The target is a putative pterin-4-alpha-carbinolamine dehydratase from Flavobacteriales.

Target sequence: MISNKKCIPCQGGIPPLKNKEINLLMKQLEVGWGVYESKEIRKEYLFTKYTDAIIFTNKIAELSEKESHHPFIHIDYKKVTIILFTHKINGLHENDFILASKCDLIFKSLTKNSE

Starting nanobody, numbered sequentially along the chain: QVQLQESGGGLVQAGGSLRLSCAASERTSRIGTAGWFRQGPGKEREFAAAISLGGDGTYYADSVKGRFTISRDNDKNTVYLQMNSLKPDDTAVYYCAATNYQVDYNSDFEEMLDYWGQGTQVTVSS

Modelled complex:
Amino acid sequence: MISNKKCIPCQGGIPPLKNKEINLLMKQLEVGWGVYESKEIRKEYLFTKYTDAIIFTNKIAELSEKESHHPFIHIDYKKVTIILFTHKINGLHENDFILASKCDLIFKSLTKNSE
Amino acid sequence: QVQLQESGGGLVQAGGSLRLSCAASERTSRIGTAGWFRQGPGKEREFAAAISLGGDGTYYADSVKGRFTISRDNDKNTVYLQMNSLKPDDTAVYYCAATNYQVDYNSDFEEMLDYWGQGTQVTVSS
């Protein structure tokens, strides 16, 4: 479970993940994540209530501080877009996928709907 | 595990039309991004068309643009390639390939596709 891993500091000067590595890590994420320009991953989270979108954002911020890895967070009313990449290597690192998987867990915990 | 199956190939006269279908085997795996590739006699496999679920984007090789149309039916988890105005040079084995997440079209596109069909033969006679 990639969600059980912890982000580690990324050394500059190492190459970003290659396409085969990205492919394997993408299979460990929930549906809805996409790869863009082979350099970042993105997912849009949709909420029925604006306040839940804000709560989600705050929980992502707490996670990001704990892991020392910070996504770009875009809030458009009830939609929150998470964009992850690693600036130091201008591309994707395992940390991006670790954080992505934890974002999905937070979303699941907040959006348990009565079925 | 996603398995892809192509169908709709066959023999057709020049100027004719065929529609290829590519179906994903299982409901637990969605086609996120798909493409069609072809390999003619004595040639390397080449890109023909691609479609992305999330972006509504379609992309075509110059050799087929205006004649081929890629589309999808999300309810059937199926991707189609409508081939019109077929030429003898379109003779090839056509392969469907896909992955279950969104990938934008770029130079690495083919490498990002995980699942490949076995191919269907299209033969265009004069």
């Amino acid at each position: 479970m990639i969600s059980n891993k912890k982000c580690i500091p990324c050394q500059g000067g190492i190459p970003p993940l290659k396409n085969k590595e990205i492919n394997l890590l993408m299979k460990q994420l929930e549906v809805g994540w996409g790869v863009y320009e082979s350099k970042e991953i993105r997912k849009e989270y949709l909420f029925t209530k604006y306040t839940d979108a804000i709560i989600f954002t705050n929980k992502i911020a707490e996670l990001s501080e704990k892991e020392s890895h910070h996504p770009f967070i875009h809030i458009d009313y009830k939609k929150v877009t998470i964009i992850l990449f690693t600036h130091k290597i201008n591309g994707l690192h395992e940390n991006d996928f670790i954080l992505a998987s934890k974002c999905d867990l937070i979303f699941k915990s907040l959006t348990k709907n009565s079925e | 595990q996603v398995q892809l199956q192509e169908s709709g190939g066959g023999l057709v006269q020049a100027g004719g039309s065929l529609r290829l279908s590519c179906a994903a085997s299982e409901r637990t795996s969605r086609i996120g991004t798909a493409g069609w590739f072809r390999q003619g006699p004595g040639k390397e496999r080449e890109f023909a068309a691609a479609i992305s679920l999330g972006g509504d984007g379609t992309y075509y090789a110059d050799s087929v643009k205006g004649r081929f149309t890629i589309s999808r039916d999300n309810d059937k988890n199926t991707v189609y390639l409508q081939m019109n105005s077929l030429k003898p040079d379109d003779t090839a084995v056509y392969y469907c390939a896909a992955t279950n997440y969104q990938v934008d079209y770029n130079s690495d596109f083919e490498e990002m596709l995980d699942y490949w069909g076995q191919g269907t033969q299209v033969t265009v006679s004069s």

Every structure and binding outcome described here is computed, not measured.

## Mutant 1

The binder's CDR3 changes T to Y at position 99, D to L at position 104 and D to A at position 108. On the target, T99 grazes N23, D104 pairs backbones with V35 and contacts Y36 and E37, and D108 hydrogen-bonds to N19 and S38. With these substitutions applied, predicted binding is greatly reduced. No reliable pose emerges, and no single substitution can be blamed. The starting design remains the running best.

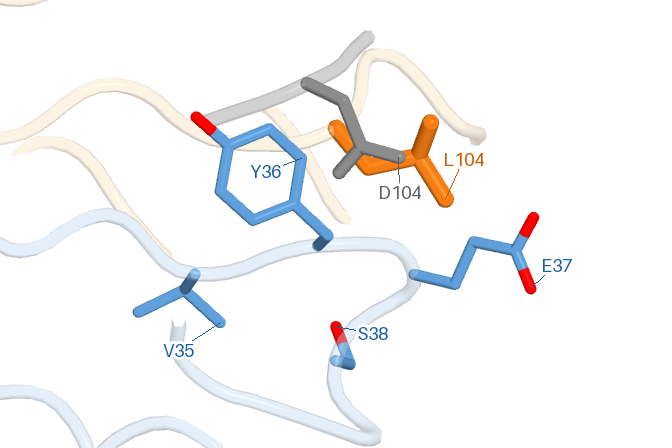
D to L at position 104, overlaid on the earlier pose near target V35 to S38, with old side chain gray, new orange and target residues blue. Here and below, any dashes link polar atoms that lie close in one sampled model; the description keeps to bonds found in a majority of the models.

## Mutant 2

The substitution is Y to N at position 101, where the CDR3 tyrosine hydrogen-bonds to the target's helical N23 and rests against M26 and V35. It appears to impair predicted binding severely. The model finds no convincing placement, probably because asparagine is too short and polar to cover that hydrophobic patch.

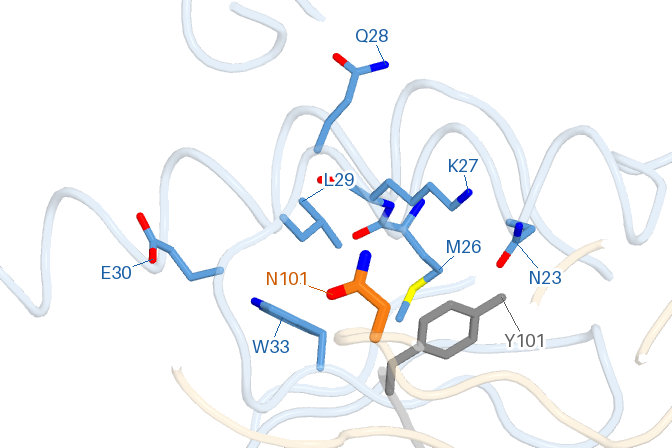
Y to N at position 101, near target N23, M26 and W33.

## Mutant 3

This mutant combines Y to V at position 101, Q to I at position 102 and D to E at position 104. All three original residues contact the target's V35, the latter two through their backbones. The predicted effect is to weaken binding sharply. The pose is uncertain; losing the tyrosine may suffice to explain this, though it is not isolated here.

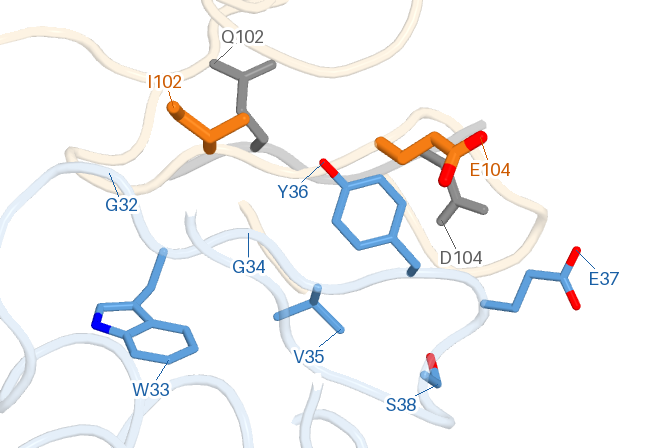
Q to I at position 102 and D to E at position 104, beside target G32 to S38.

## Mutant 4

The substitutions are Y to F at position 101, D to R at position 104 and Y to F at position 115. Y101 bonds to the target's N23, D104 lies along V35 to E37, and Y115 has no steady contact. The variant is predicted to be affinity-lowering. Without a dependable pose, the missing hydroxyl at 101 and the bulky arginine both remain suspects.

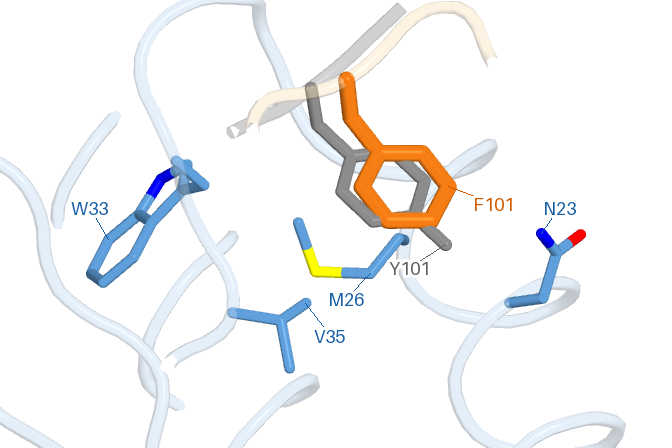
Y to F at position 101, with target N23, M26, W33 and V35.

## Mutant 5

Here Y to F at position 115 stands alone, at a CDR3 site with no lasting target contact. With it applied, predicted binding is maintained. F115 only brushes the target's K27, so this substitution is unlikely to explain the previous result. It is not kept.

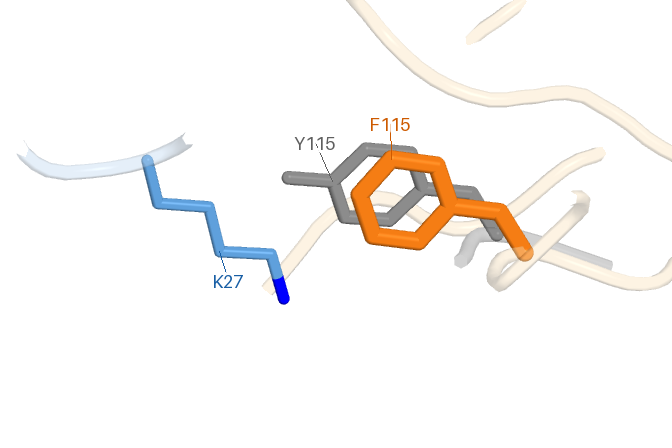
Y to F at position 115, near target K27.

## Mutant 6

The substitution is D to T at position 114. The aspartate hydrogen-bonds to the target's N23 and forms a salt bridge with K27. The change appears to have little effect on predicted binding. T114 simply rests against N23, suggesting that those polar links are dispensable. The running best retains D114.

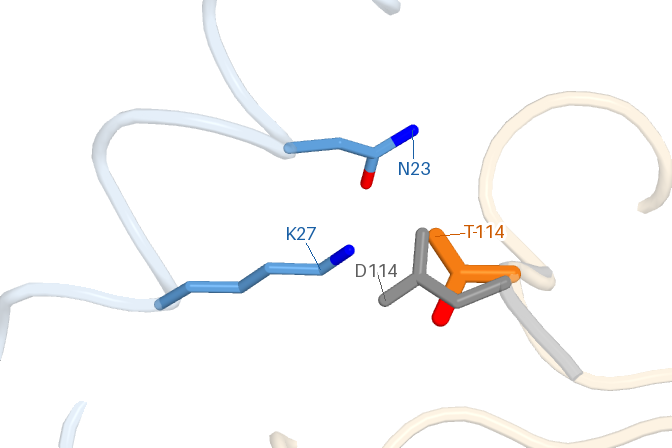
D to T at position 114, with target N23 and K27.

## Mutant 7

This mutant has Y to K at position 101 and D to K at position 108. Y101 covers the target's M26 and V35, while D108 bonds to N19 and S38. The predicted effect is to weaken binding greatly. No trustworthy pose results. A charge on the hydrophobic patch is a plausible cause, although either lysine could contribute.

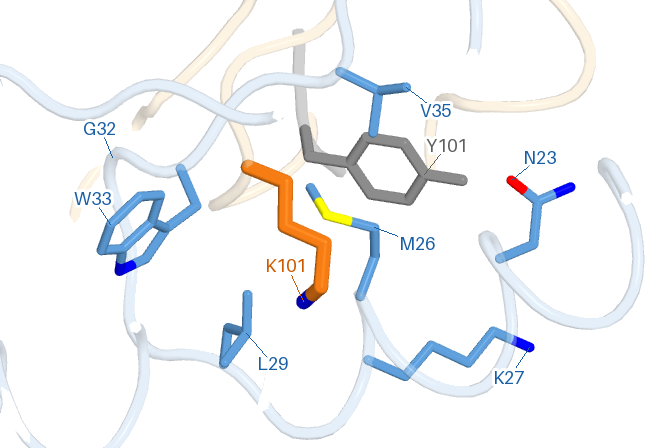
Y to K at position 101, near target N23, M26, K27 and V35.

## Mutant 8

The substitution is M to F at position 112. This CDR3 methionine sits against the target's N19, I22 and V35, and its backbone bonds to N23. The variant is predicted to be affinity-enhancing and becomes the running best. F112 keeps those contacts and also reaches S38. Its broad, rigid ring probably fills the space between helix and strand more fully.

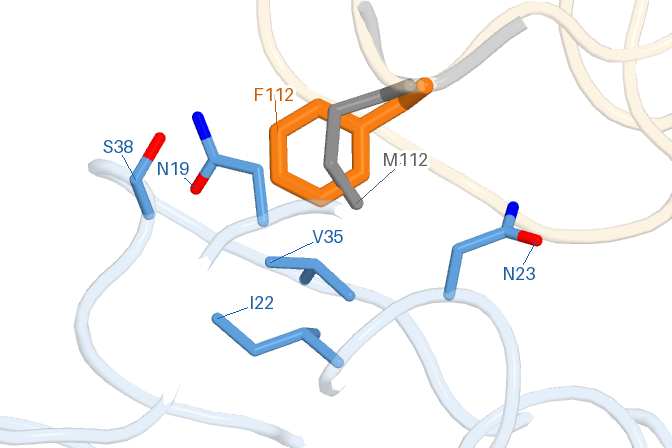
M to F at position 112, among target N19, I22, N23, V35 and S38.

## Mutant 9

The substitutions are D to S at position 104 and S to P at position 107. D104 bonds to the backbones of the target's V35 and E37, with its charge close to the like-charged E37; S107 has no steady contact. With both applied, expected binding is maintained. S104 preserves the bonds without the repulsion, but the binder's D108 loses N19 and S38, so the effects may cancel. Neither substitution is kept.

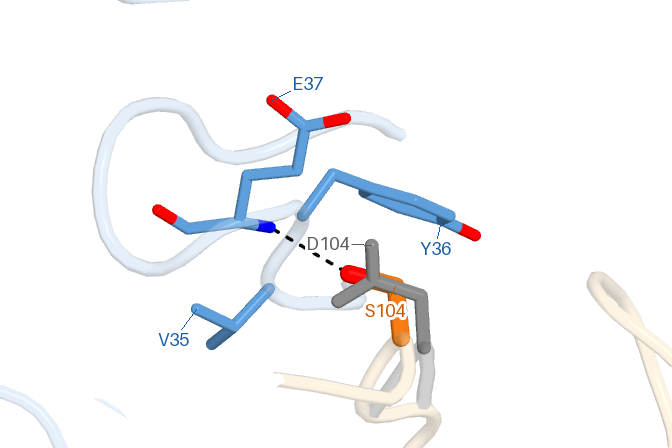
D to S at position 104, beside target V35, Y36 and E37.

## Mutant 10

This mutant pairs Y to Q at position 101 with D to S at position 104. Y101 contacts the target's N23, M26 and V35, and D104 runs along V35 to E37. The pair appears to impair predicted binding severely, leaving no credible pose. Since mutant 9 tolerates S104, the lost aromatic ring is the likelier cause.

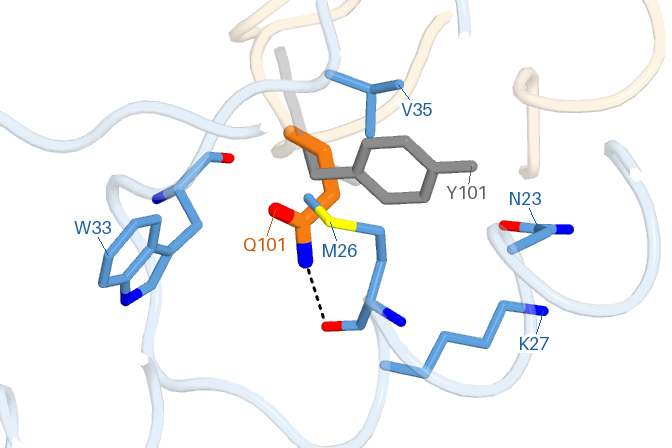
Y to Q at position 101, with target N23, M26, K27, W33 and V35.

## Mutant 11

The CDR3 changes are D to G at position 108, E to D at position 111 and L to M at position 113. D108 and E111 both bond to the target's N19, D108 also bonds to S38, and L113 makes no regular contact. The predicted effect is to strengthen binding, and all three enter the running best. D111 keeps the N19 bond and adds contact with K20, G108 only skims N19, and M113 stays off the target. An acid near K20 or a freer loop might help, but the contributions cannot be separated.

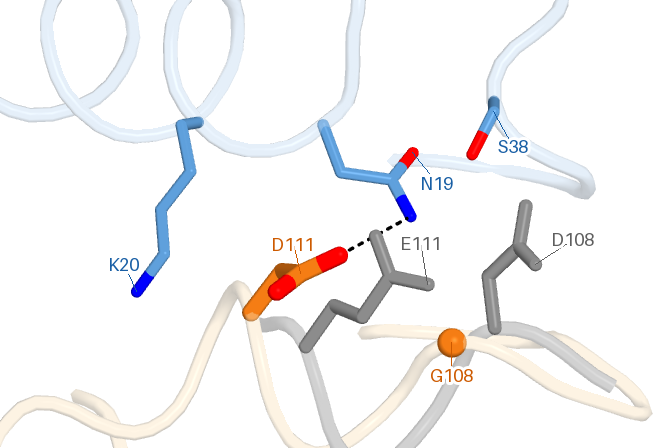
E to D at position 111 and D to G at position 108, near target N19, K20 and S38.

## Mutant 12

The substitutions are D to L at position 111 and F to L at position 112. D111 engages the target's N19 and K20, and F112 lies against N19, I22 and V35. The variant is predicted to be strongly affinity-lowering. L111 touches only N19, with no hydrogen bond, while L112 touches N19 and N23 but misses I22 and V35. Both the polar and the hydrophobic losses probably matter.

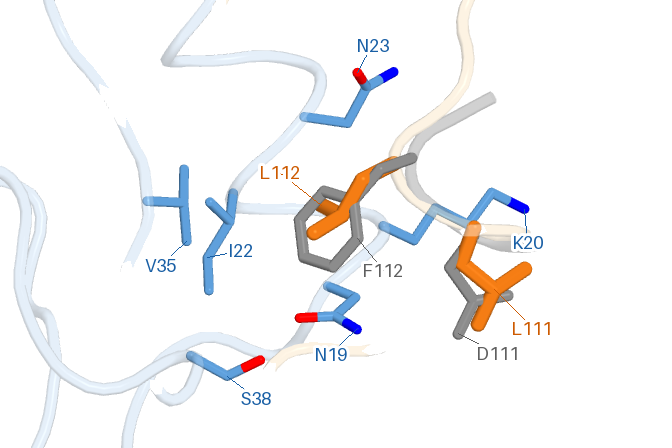
F to L at position 112 and D to L at position 111, near target N19, K20, I22 and V35.

## Mutant 13

This mutant combines D to S at position 104 with N to S at position 106. D104 now pairs with the target's V35 backbone and leans on Y36; N106 has no stable contact. With both applied, predicted binding is enhanced, giving a new running best. S104 adds backbone pairing with E37, S106 bonds to the backbones of E37 and S38, and the binder's G108 backbone gains a bond to N19. Small, neutral side chains may let CDR3 settle closer to this acidic loop, though neither serine is tested alone.

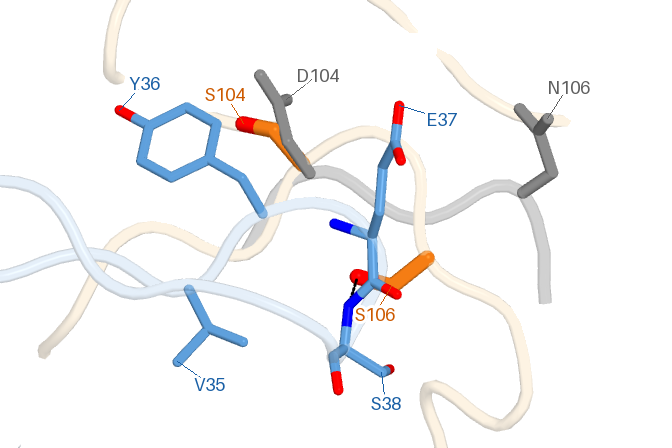
D to S at position 104 and N to S at position 106, along target V35 to S38.

## Mutant 14

The substitutions are G to D at position 55, in CDR2, and S to P at position 107. G55 has no steady contact, and the S107 backbone bonds to the target's N19. They appear to have little effect on predicted binding and are not kept. D55 stays clear and P107 retains the bond, while the binder's S104 and S106 trade some hydrogen bonds to E37 and S38 for others.

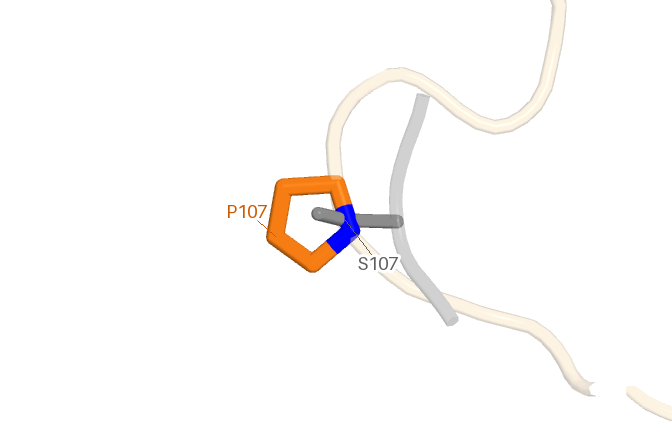
S to P at position 107, with no target residue close enough to draw.

## Mutant 15

The changes are Y to F at position 101, V to I at position 103 and Y to R at position 105. Y101 bonds to the target's N23, V103 grazes V35, and Y105 brushes Y36 and E37. The predicted effect is to weaken binding. F101 still covers M26 and V35 but cannot bond to N23, and I103 remains marginal. R105 bonds to Y36 while the binder's Q102 loses its own bond there. The missing hydroxyl, shared with mutant 4, is a plausible but unisolated cause.

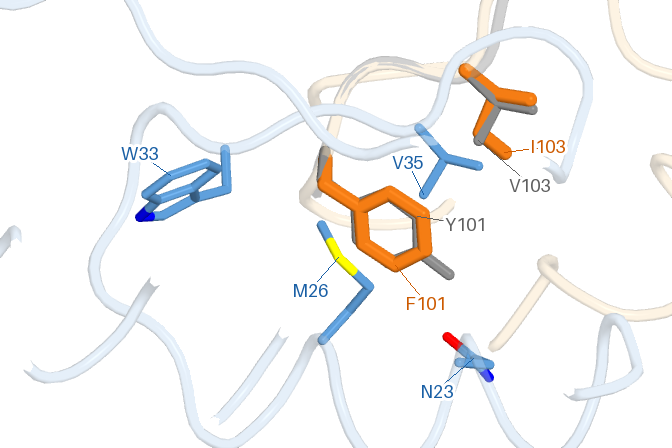
Y to F at position 101 and V to I at position 103, with target N23, M26, W33 and V35.

## Mutant 16

The substitution is Q to V at position 102, where glutamine pairs backbones with the target's V35 and hydrogen-bonds to Y36. The variant is predicted to be affinity-preserving and is not kept. V102 retains the pairing and rests against Y36, although the binder's S106 and G108 lose contacts. The backbone seems to matter more here than the side chain.

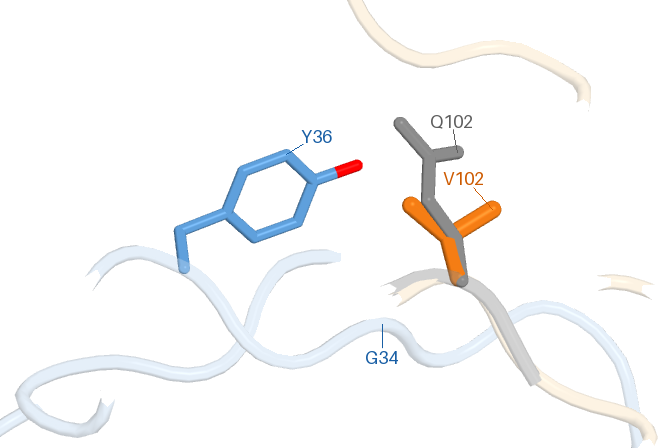
Q to V at position 102, beside target G34 and Y36.

## What the target favors

The best design is mutant 13, with far better predicted binding than the start and a confidently modelled interface. It carries S104, S106, G108, D111, F112 and M113.

Final sequence: QVQLQESGGGLVQAGGSLRLSCAASERTSRIGTAGWFRQGPGKEREFAAAISLGGDGTYYADSVKGRFTISRDNDKNTVYLQMNSLKPDDTAVYYCAATNYQVSYSSGFEDFMDYWGQGTQVTVSS

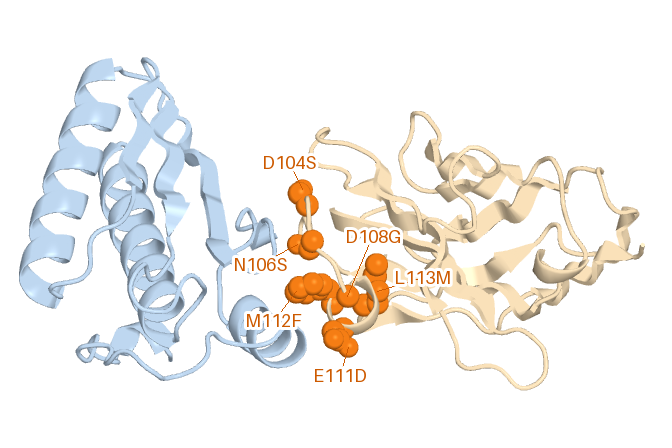
The final complex, with target pale blue, binder pale orange and side chains that differ from the start as orange spheres.

The predictions favor two aromatic anchors in the binder's CDR3: tyrosine at 101, covering the target's M26 and V35 while bonding to N23, and phenylalanine at 112, against N19, I22 and V35. Binder positions 102 and 104 should preserve backbone pairing with V35. Small residues at 104, 106 and 108 appear to suit the target's E37, S38 and N19, as does aspartate at 111 beside K20, though that evidence comes from combinations. Binder positions 55, 102, 107, 114 and 115 tolerate some change.

The predictions argue against replacing Y101, since every mutant that does so fares worse, and against putting leucines at both 111 and 112.